The site on this target, a DUF4406 domain-containing protein from Bacillota, posed a problem of mixed chemistry. A binder had to cover a mostly helical surface of aromatic rings and small alanines while accommodating two acidic side chains at its edge. Structures and binding changes alike were computed predictions, and none was measured in the lab.

Target sequence: MKNIVLCGSMKVKDEIIRIKDILERNGWNVFLPKECMEGLPKLIASRKHFERIINEDNPYILIVNATKNGIENYIGPNSFAEIAFAFFYNKKVYLLNDYYEPYLDELEGWNILPLKGNLDNIK

Starting nanobody: QVQLQESGGGLVQPGGSLRLSCAASGDISKFIFQGWYRQSPGKQRELVATIILDFLALHVYSVKGRFTISRENAKNAWYLQMNSLKPEDTGVYYCHALEEDGRRSWGQGTQVTVSS

In silico complex, binder last:
């Protein structure tokens, strides 16, 4: 069974839960962002999520870069840190949607793979 | 617009050490990603080490345990301590920073040569 860690803002929790359900039906063991870290300081919650990225058995990483405040494919600073962290640890990193243009140089240069909404393209 | 200036490069024997410095002309607290890239002869520029969100220090596998990135907020500067240098570490080292809005800054580069 393959492990996958979802990264994204809890402001798009409904989308994250929808993606989790689809992936579980397809045989993935899914780890959620921040869900088990509610009530913790933001920095501590982020550090625990980073530990999950490196401690789980070779997980895939999926960034749920949903629209936020009218901005498509949004990647905030915390999600960007997770992407960089996963890249440094040689994890396969996917974006649920397309590239977030302000960070395009890094995302393309690190071979971060946009699914453009199609979860069947993981691998 | 923030200006970045590298220093500390030079010629060193294998096994030696160098400390690179990057000085910024303005407040570095606004950077979400800052670090060091290098360009070896005949290769593309590659990321070496970075500090993300003011605290997360990451190093690529080839330098992990030998290089250490750090920053000094009071001096608007960050550093790359390079120990146990190897000939394959030879190249031009650039400091780099990214702001949340996508604005990027690059230094001019400093040469590091590891040779007998």
């Amino acid at each position: 069974m393959k492990n996958i860690v979802l990264c994204g803002s809890m402001k798009v929790k409904d989308e994250i839960i929808r993606i989790k359900d689809i992936l579980e039906r397809n045989g993935w063991n899914v780890f959620l962002p921040k869900e088990c870290m509610e009530g913790l300081p933001k920095l501590i919650a982020s550090r625990k999520h980073f530990e999950r990225i490196i401690n789980e058995d070779n997980p895939y990483i999926l960034i749920v870069n949903a629209t936020k405040n009218g901005i498509e494919n949004y990647i905030g600073p915390n999600s960007f840190a997770e992407i960089a962290f996963a890249f440094f640890y040689n994890k396969k990193v996917y974006l649920l949607n397309d590239y977030y243009e302000p960070y395009l140089d890094e995302l393309e240069g690190w071979n971060i793979l946009p699914l453009k909404g199609n979860l069947d393209n993981i691998k | 617009q923030v200006q970045l200036q590298e220093s500390g490069g030079g010629l060193v024997q294998p096994g030696g050490s160098l400390r690179l410095s990057c000085a910024a002309s303005g407040d570095i607290s606004k950077f979400i990603f800052q670090g060091w890239y290098r360009q070896s002869p005949g290769k593309q520029r590659e990321l070496v080490a970075t500090i993300i969100l003011d605290f997360l220090a990451l190093h690529v596998y080839s330098v992990k345990g030998r290089f250490t990135i750090s920053r000094e907020n009071a001096k608007n500067a960050w550093y790359l301590q390079m120990n146990s240098l190897k000939p394959e570490d030879t190249g031009v080292y650039y400091c780099h920073a990214l702001e949340e809005d996508g604005r990027r800054s690059w230094g001019q580069g400093t040469q590091v040569t590891v040779s007998s």

Residues are numbered sequentially along each chain, not by an antibody scheme. At each step a script edited the current lead, the best nanobody up to that point.

## Step 1: CDR2 and CDR3

The edits were Leu56Phe, Leu58Ile, Gly102Asn and Arg104Leu. The two leucines had covered target Phe50, Phe85 and Phe88, and Gly102 had grazed target Pro102 and Tyr103. Arg104 had hydrogen-bonded to the target's Pro102 backbone and formed salt bridges with its Asp105 and Glu106.

Once these edits were in the sequence, predicted affinity was far lower, and the starting design stayed. No reliable complex emerged. Leucine could not supply arginine's polar bonds, one plausible cause.

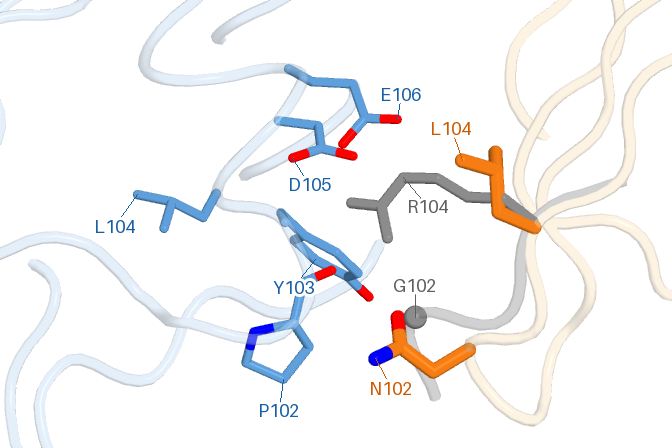
Arg104Leu and Gly102Asn overlaid on the earlier pose, with old side chains gray, new ones orange and target Pro102 through Glu106 blue. Here and below, any dashes link polar atoms that lie close in one sampled model; a bond that most other predictions lack is treated as absent in the text.

## Step 2: Position 32

Ile32Phe changed a CDR1 residue that had rested against target Pro77 and Tyr103.

In this variant, the modelled interaction was strengthened, and it became the current lead. Phe32 kept both partners and also reached target Phe80. Its broad ring probably filled the space between a proline and two aromatics better than isoleucine had.

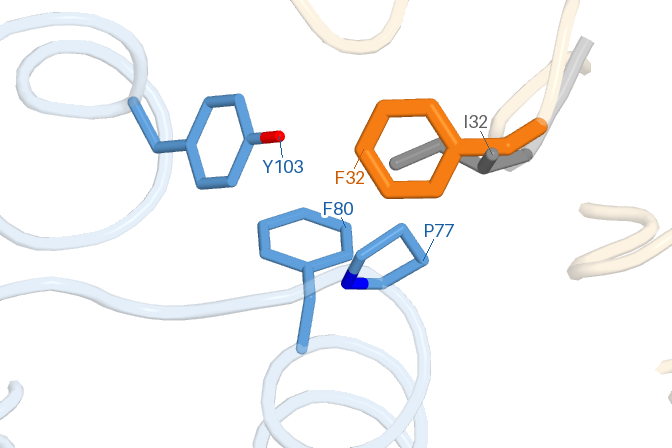
Ile32Phe beside target Pro77, Phe80 and Tyr103.

## Step 3: All three loops

Phe33Asn came with Leu56Tyr and Asp101Val. On the target, Phe33 had contacted Phe80, Glu106 and Trp110, Leu56 had met Phe50, and Asp101 had brushed Pro102.

This binder was a far weaker predicted hit than the current lead and was dropped. It could not be placed with confidence, perhaps because a small amide had replaced a ring beside two target aromatics.

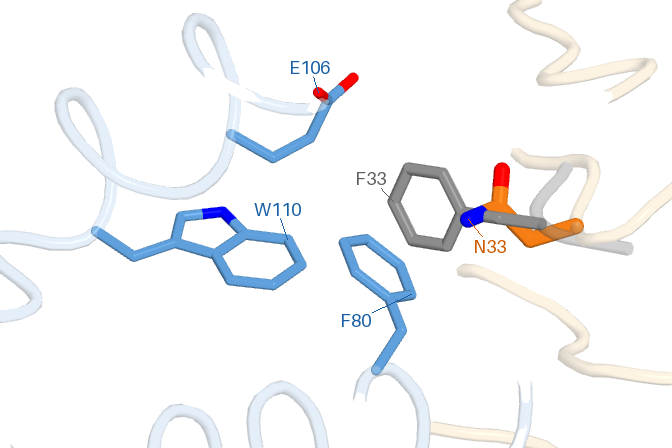
Phe33Asn overlaid on the earlier pose near target Phe80, Glu106 and Trp110.

## Step 4: Positions 32, 53 and 98

Phe32Ile, Leu53Phe and Leu98Trp came together. Phe32 had touched target Pro77, Phe80 and Tyr103, sharing the last with binder Leu98. Leu53 had sat against target Pro77, Asn78 and Ala81.

With these in place, expected affinity fell sharply, and the edits were discarded. No dependable pose resulted. The reversion undid an earlier gain, and the new rings may have been too bulky.

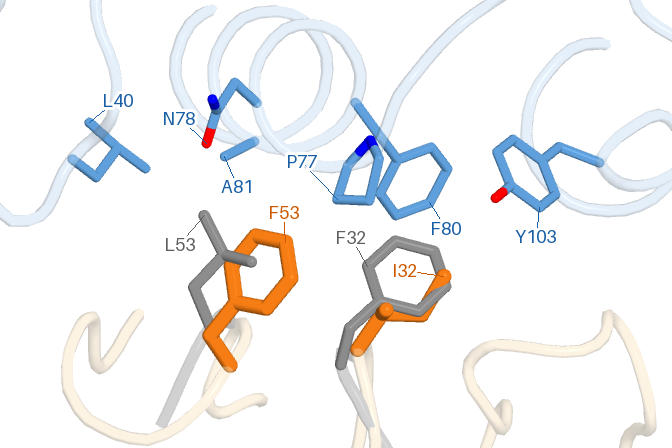
Leu53Phe and Phe32Ile overlaid on the earlier pose near target Pro77, Asn78, Phe80 and Ala81.

## Step 5: Exchanging leucines and phenylalanines

Phe32Leu, Leu56Phe and Leu98Phe altered contacts with target Pro77, Phe80, Tyr103 and Phe50, while Arg104Ser replaced the partner of the target's acidic pair.

The computed interaction was greatly weakened, so the current lead stood. With the geometry unresolved, the lost charge and the relocated rings were all possible causes.

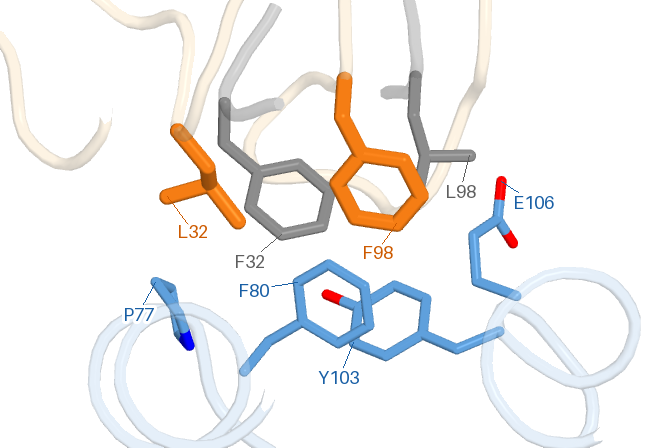
Phe32Leu and Leu98Phe with target Pro77, Phe80, Tyr103 and Glu106.

## Step 6: Around the target's prolines

This step combined Phe32Ile, Leu53Trp, Leu98Glu and Asp101Leu. Phe32 and Leu53 had shared target Pro77, Leu98 had leaned on target Tyr103, and Asp101 had skimmed target Pro102.

The variant was a much weaker predicted hit and was set aside. Its placement was uncertain, but a carboxylate at position 98 would be costly to bury among aromatics, and Trp53 may not have fitted.

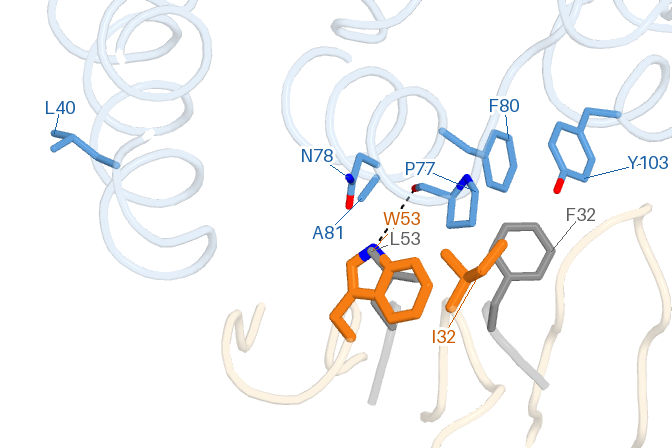
Leu53Trp and Phe32Ile with target Pro77, Asn78, Phe80 and Ala81.

## Step 7: Both sides of the site

The edits were Thr50Ile, Leu58Ile, Asp101Asn and Arg104Val. On the target, Thr50 had touched Phe88, and Leu58 had spanned Ala84, Phe85 and Phe88. Asp101 had lain near target Pro102, and Arg104 at the acidic edge.

Once they were made, predicted affinity was far lower, and none was kept. No trustworthy structure emerged. Valine's inability to form salt bridges may have contributed.

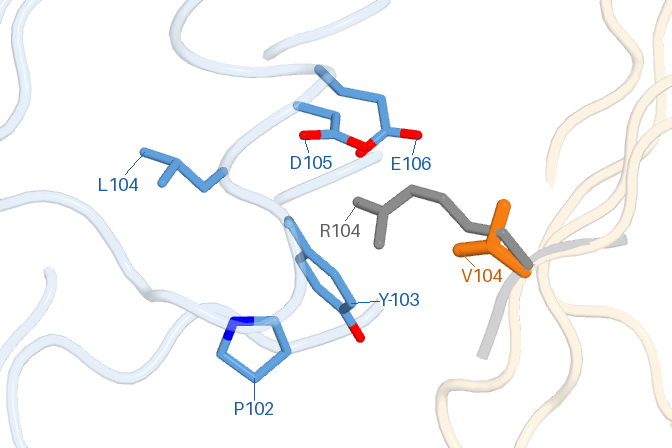
Arg104Val overlaid on the earlier pose near target Pro102, Asp105 and Glu106.

## Step 8: Polar replacements

Leu58Thr, Glu100Gln and Arg104Lys came next. Leu58 had covered target Ala84, Phe85 and Phe88, and Arg104 had engaged both target acids. Glu100 had touched target Pro77 and made a backbone hydrogen bond with target Tyr103.

In this variant, the modelled interaction was severely weakened, and the current lead remained. No credible pose was found. Threonine offered less nonpolar surface and lysine fewer hydrogen-bonding options, and either could have mattered.

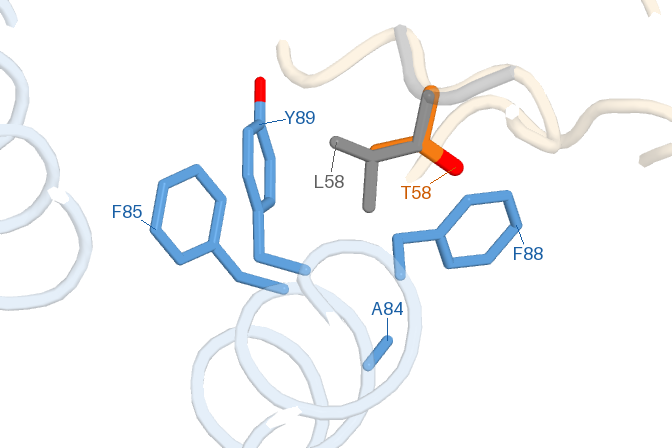
Leu58Thr overlaid on the earlier pose near target Ala84, Phe85 and Phe88.

## Step 9: Arginines in two loops

Thr50Ile, Phe55Arg and Glu100Arg were joined by Gly102Ser. On the target, Thr50 had met Phe88, Phe55 had met Leu43, Glu100 had engaged Pro77 and Tyr103, and Gly102 had grazed Pro102 and Tyr103.

This binder was a far weaker computed hit and was not retained. Its orientation was unclear, though placing a charge against a target leucine was a plausible penalty.

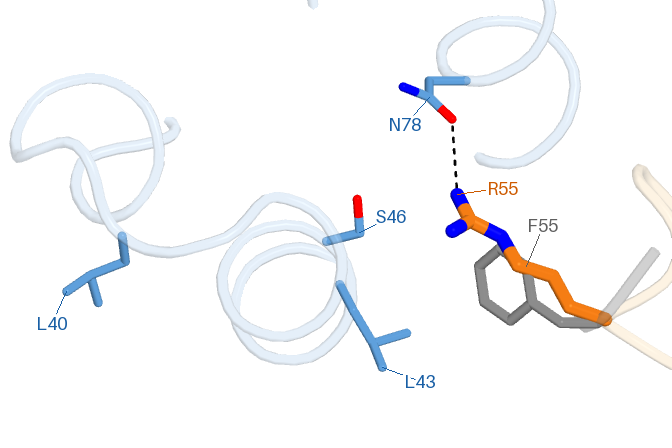
Phe55Arg with target Leu40, Leu43, Ser46 and Asn78.

## Step 10: Positions 32, 55, 102 and 104

Phe32Leu and Phe55Met replaced rings lying by target Phe80 and Leu43, respectively. Gly102Tyr and Arg104Ile changed residues facing the target from Pro102 to Glu106.

With all four present, expected affinity dropped steeply, and the current lead was kept. The complex was too uncertain to interpret, but lost salt bridges or crowding by the new tyrosine could have been responsible.

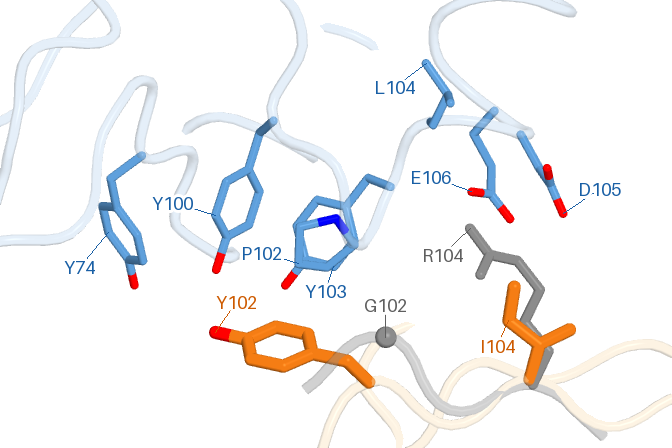
Arg104Ile and Gly102Tyr overlaid on the earlier pose near target Pro102, Tyr103, Asp105 and Glu106.

## Step 11: One edit per loop

The edits were Lys30Arg, Phe55Trp and Leu98Met. Lys30 had made no lasting contact, Phe55 had touched target Leu43, and Leu98 had touched target Tyr103.

The predicted interaction was strengthened, and this variant became the current lead. Met98 reached target Phe80 as well as Tyr103, Trp55 only brushed target Leu43, and Arg30 found no steady partner. Binder Ile52 also gained target Phe80, and binder Leu56 gained target Ala81. Flexible methionine may have let the surfaces settle together, although no edit was tested alone.

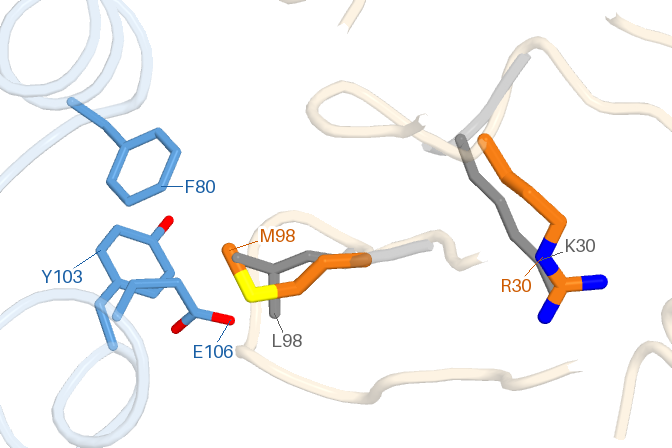
Leu98Met and Lys30Arg, shown with target Phe80, Tyr103 and Glu106.

## Step 12: Basic side chains

Ile52Arg, Gly102Arg and Arg104Lys were combined. Ile52 had lain on target Phe80 and Ala81, Gly102 beside target Pro102, and Arg104 against the acidic pair.

The result was a much weaker predicted hit than the current lead and was abandoned. No convincing pose appeared. A long, charged side chain probably suited the nonpolar surface under position 52 poorly.

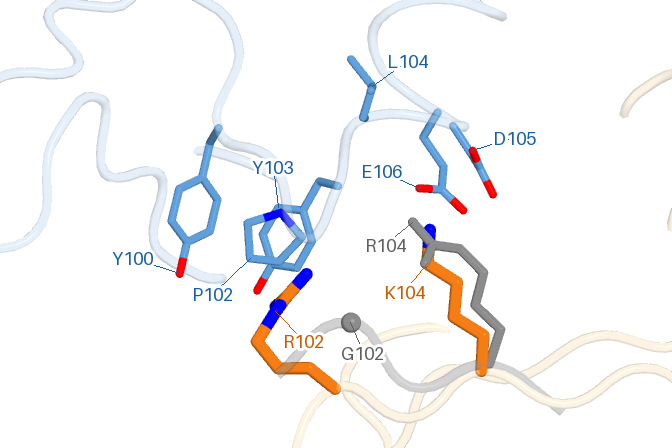
Arg104Lys and Gly102Arg overlaid on the earlier pose near target Pro102, Asp105 and Glu106.

## Step 13: Hydrophobic side chains

Leu58Ile came with Asp101Trp and Gly102Ile. Leu58 had covered target Ala84, Phe85 and Phe88, while the other two had only just reached target Pro102.

Once these were introduced, computed affinity was far lower, and they were dropped. The binding geometry remained unsettled. Added bulk in CDR3 or altered branching at position 58 might have spoiled the fit.

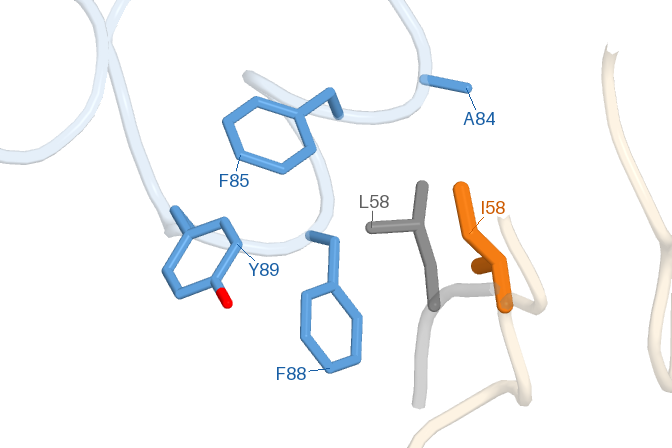
Leu58Ile with target Ala84, Phe85, Phe88 and Tyr89.

## Step 14: The periphery

The edits were Gln34Ile, Asp54Glu, Glu99Ala and Asp101Thr. Gln34 and Asp54 had lacked steady target contacts, while Glu99 and Asp101 had lightly touched target Tyr103 and Pro102, respectively.

In this variant, the modelled interaction was strengthened, and all four edits entered the current lead. Contacts at these positions were unchanged and did not explain the gain. Removing two negative charges may have eased repulsion from the target's acidic edge, or the loops may have been better organized.

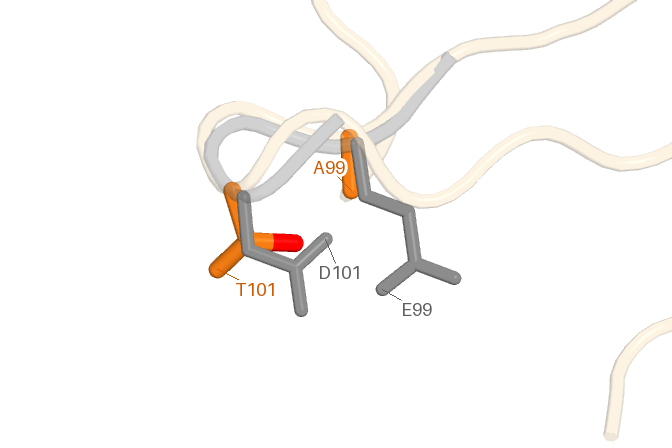
Asp101Thr and Glu99Ala, with no target residue close enough to be drawn.

## Step 15: Position 58

Leu58Tyr alone replaced the CDR2 leucine lying across target Ala84, Phe85 and Phe88.

This binder was predicted to be a comparable hit to the current lead, which stayed. Tyr58 kept both target phenylalanines and exchanged Ala84 for Tyr89. Binder Ile52 gained target Phe85, but binder Leu56 and Val60 lost target Ala81 and Phe88, respectively. There seemed to be room for a ring, with gains and losses cancelling.

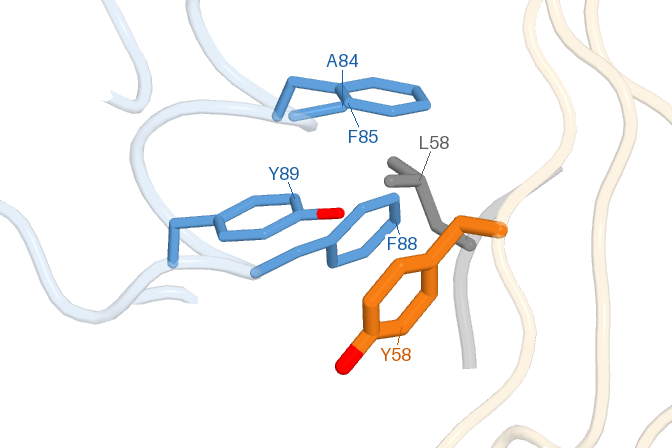
Leu58Tyr with target Ala84, Phe85, Phe88 and Tyr89.

## Step 16: Position 102

Gly102Leu added a side chain where the binder had only grazed target Pro102 and Tyr103.

With this single edit, predicted affinity was far lower, so glycine was retained. Leu102 pressed against target Pro102, but binder Phe33 lost target Glu106 and Trp110, and binder Ile52 lost target Phe80. Leucine probably wedged the surfaces apart or reshaped CDR3, consistent with every earlier variant that replaced this glycine.

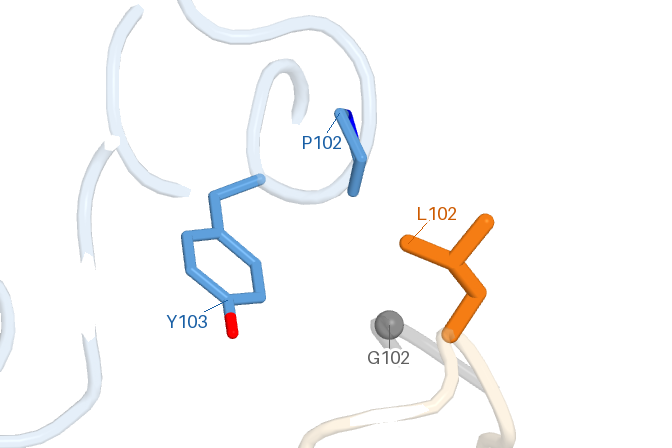
Gly102Leu beside target Pro102 and Tyr103.

## Step 17: Around target Phe80 and Glu106

Phe32Ile, Ile52Val and Met98Leu changed three neighbours of target Phe80. Arg104Lys changed the residue that by then touched target Asp105, hydrogen-bonded to the Pro102 backbone and formed a salt bridge with Glu106.

The computed interaction was greatly weakened, and the variant was rejected. Ile32 and Leu98 kept their predecessors' partners, with Leu98 adding target Glu106. Val52 lost target Phe80, and binder Phe33 lost Glu106. Lys104 kept the hydrogen bond and Asp105 contact but not the salt bridge, suggesting that charge alone could not replace arginine's reach. Thinner packing may also have contributed.

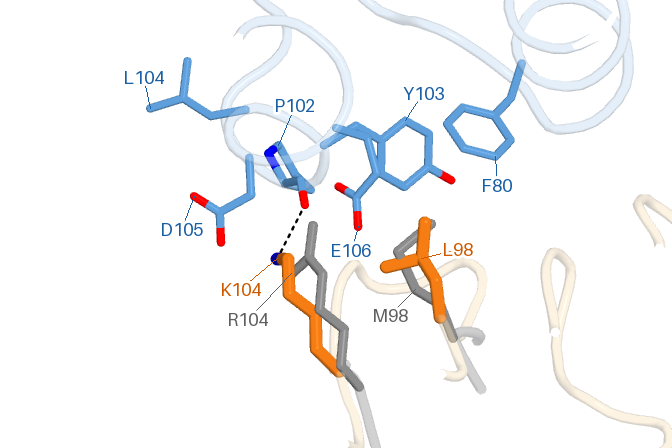
Arg104Lys and Met98Leu with target Phe80, Pro102, Tyr103, Asp105 and Glu106.

## Step 18: Positions 52, 55 and 98

The edits were Ile52Val, Trp55Phe and Met98Leu. On the target, Ile52 had touched Phe80 and Ala81, and Met98 had touched Phe80 and Tyr103. Trp55 had by then settled against target Leu43, Arg47 and Phe50.

This binder was a far weaker predicted hit, and the current lead stood. Val52 retained only target Ala81, Phe55 retained only target Leu43, and Leu98 traded target Phe80 for Glu106. Binder Phe33 and Leu56 lost target Glu106 and Ala81, respectively. Together, the shorter side chains probably left the hydrophobic surface underfilled.

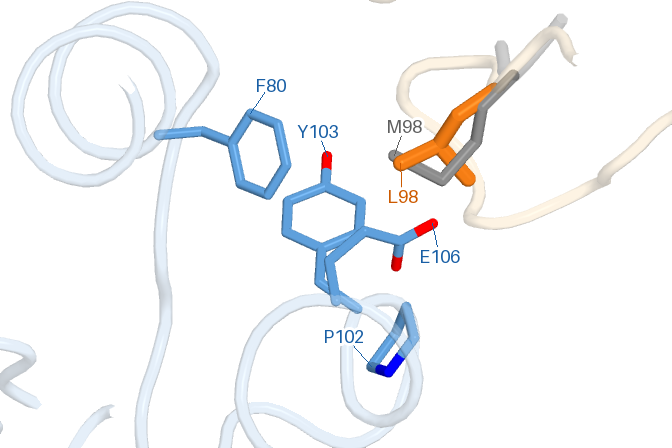
Met98Leu with target Phe80, Pro102, Tyr103 and Glu106.

## What the predictions favored

The best design came from step 14, carrying Lys30Arg, Ile32Phe, Gln34Ile, Asp54Glu, Phe55Trp, Leu98Met, Glu99Ala and Asp101Thr. Its predicted binding was far better than the starting design's, and its interface was confidently modelled.

Final sequence: QVQLQESGGGLVQPGGSLRLSCAASGDISRFFFIGWYRQSPGKQRELVATIILEWLALHVYSVKGRFTISRENAKNAWYLQMNSLKPEDTGVYYCHAMAETGRRSWGQGTQVTVSS

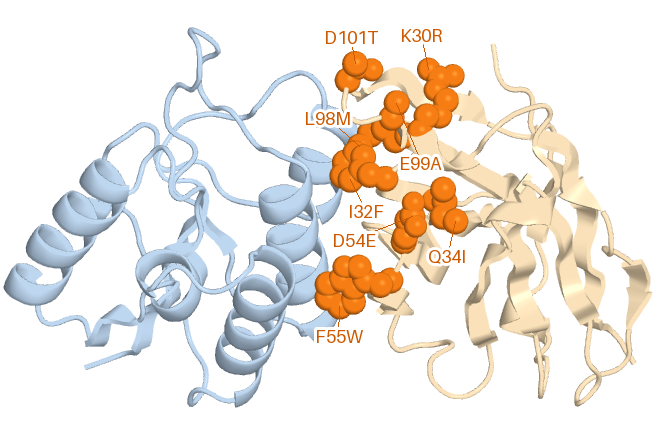
The final complex, with the target pale blue, the binder pale orange and side chains that differ from the start as orange spheres.

The predictions favored close hydrophobic coverage of target Phe80, supplied by aromatics at binder positions 32 and 33 alongside Ile52 and Met98. Only Phe32 was isolated as an improvement. Binder Leu53, Leu56 and Leu58 followed the target helix from Pro77 to Phe88, where binder Thr50 and framework Leu47 and Val60 joined in. Position 58 also accepted tyrosine, and the large ring of binder Trp55 covered target Leu43, Arg47 and Phe50.

At the polar edge, the favored binder kept Arg104 for its salt bridge and hydrogen bond, Glu100 with its backbone hydrogen bond, and compact Gly102, with neutral residues at 99 and 101. The clearest thing to avoid was bulk at binder position 102. Replacing Arg104, shrinking the central hydrophobic residues or making them polar, and placing rings at 53 or 56 or beta-branched residues at 58 were also disfavored, though only in combination with other edits.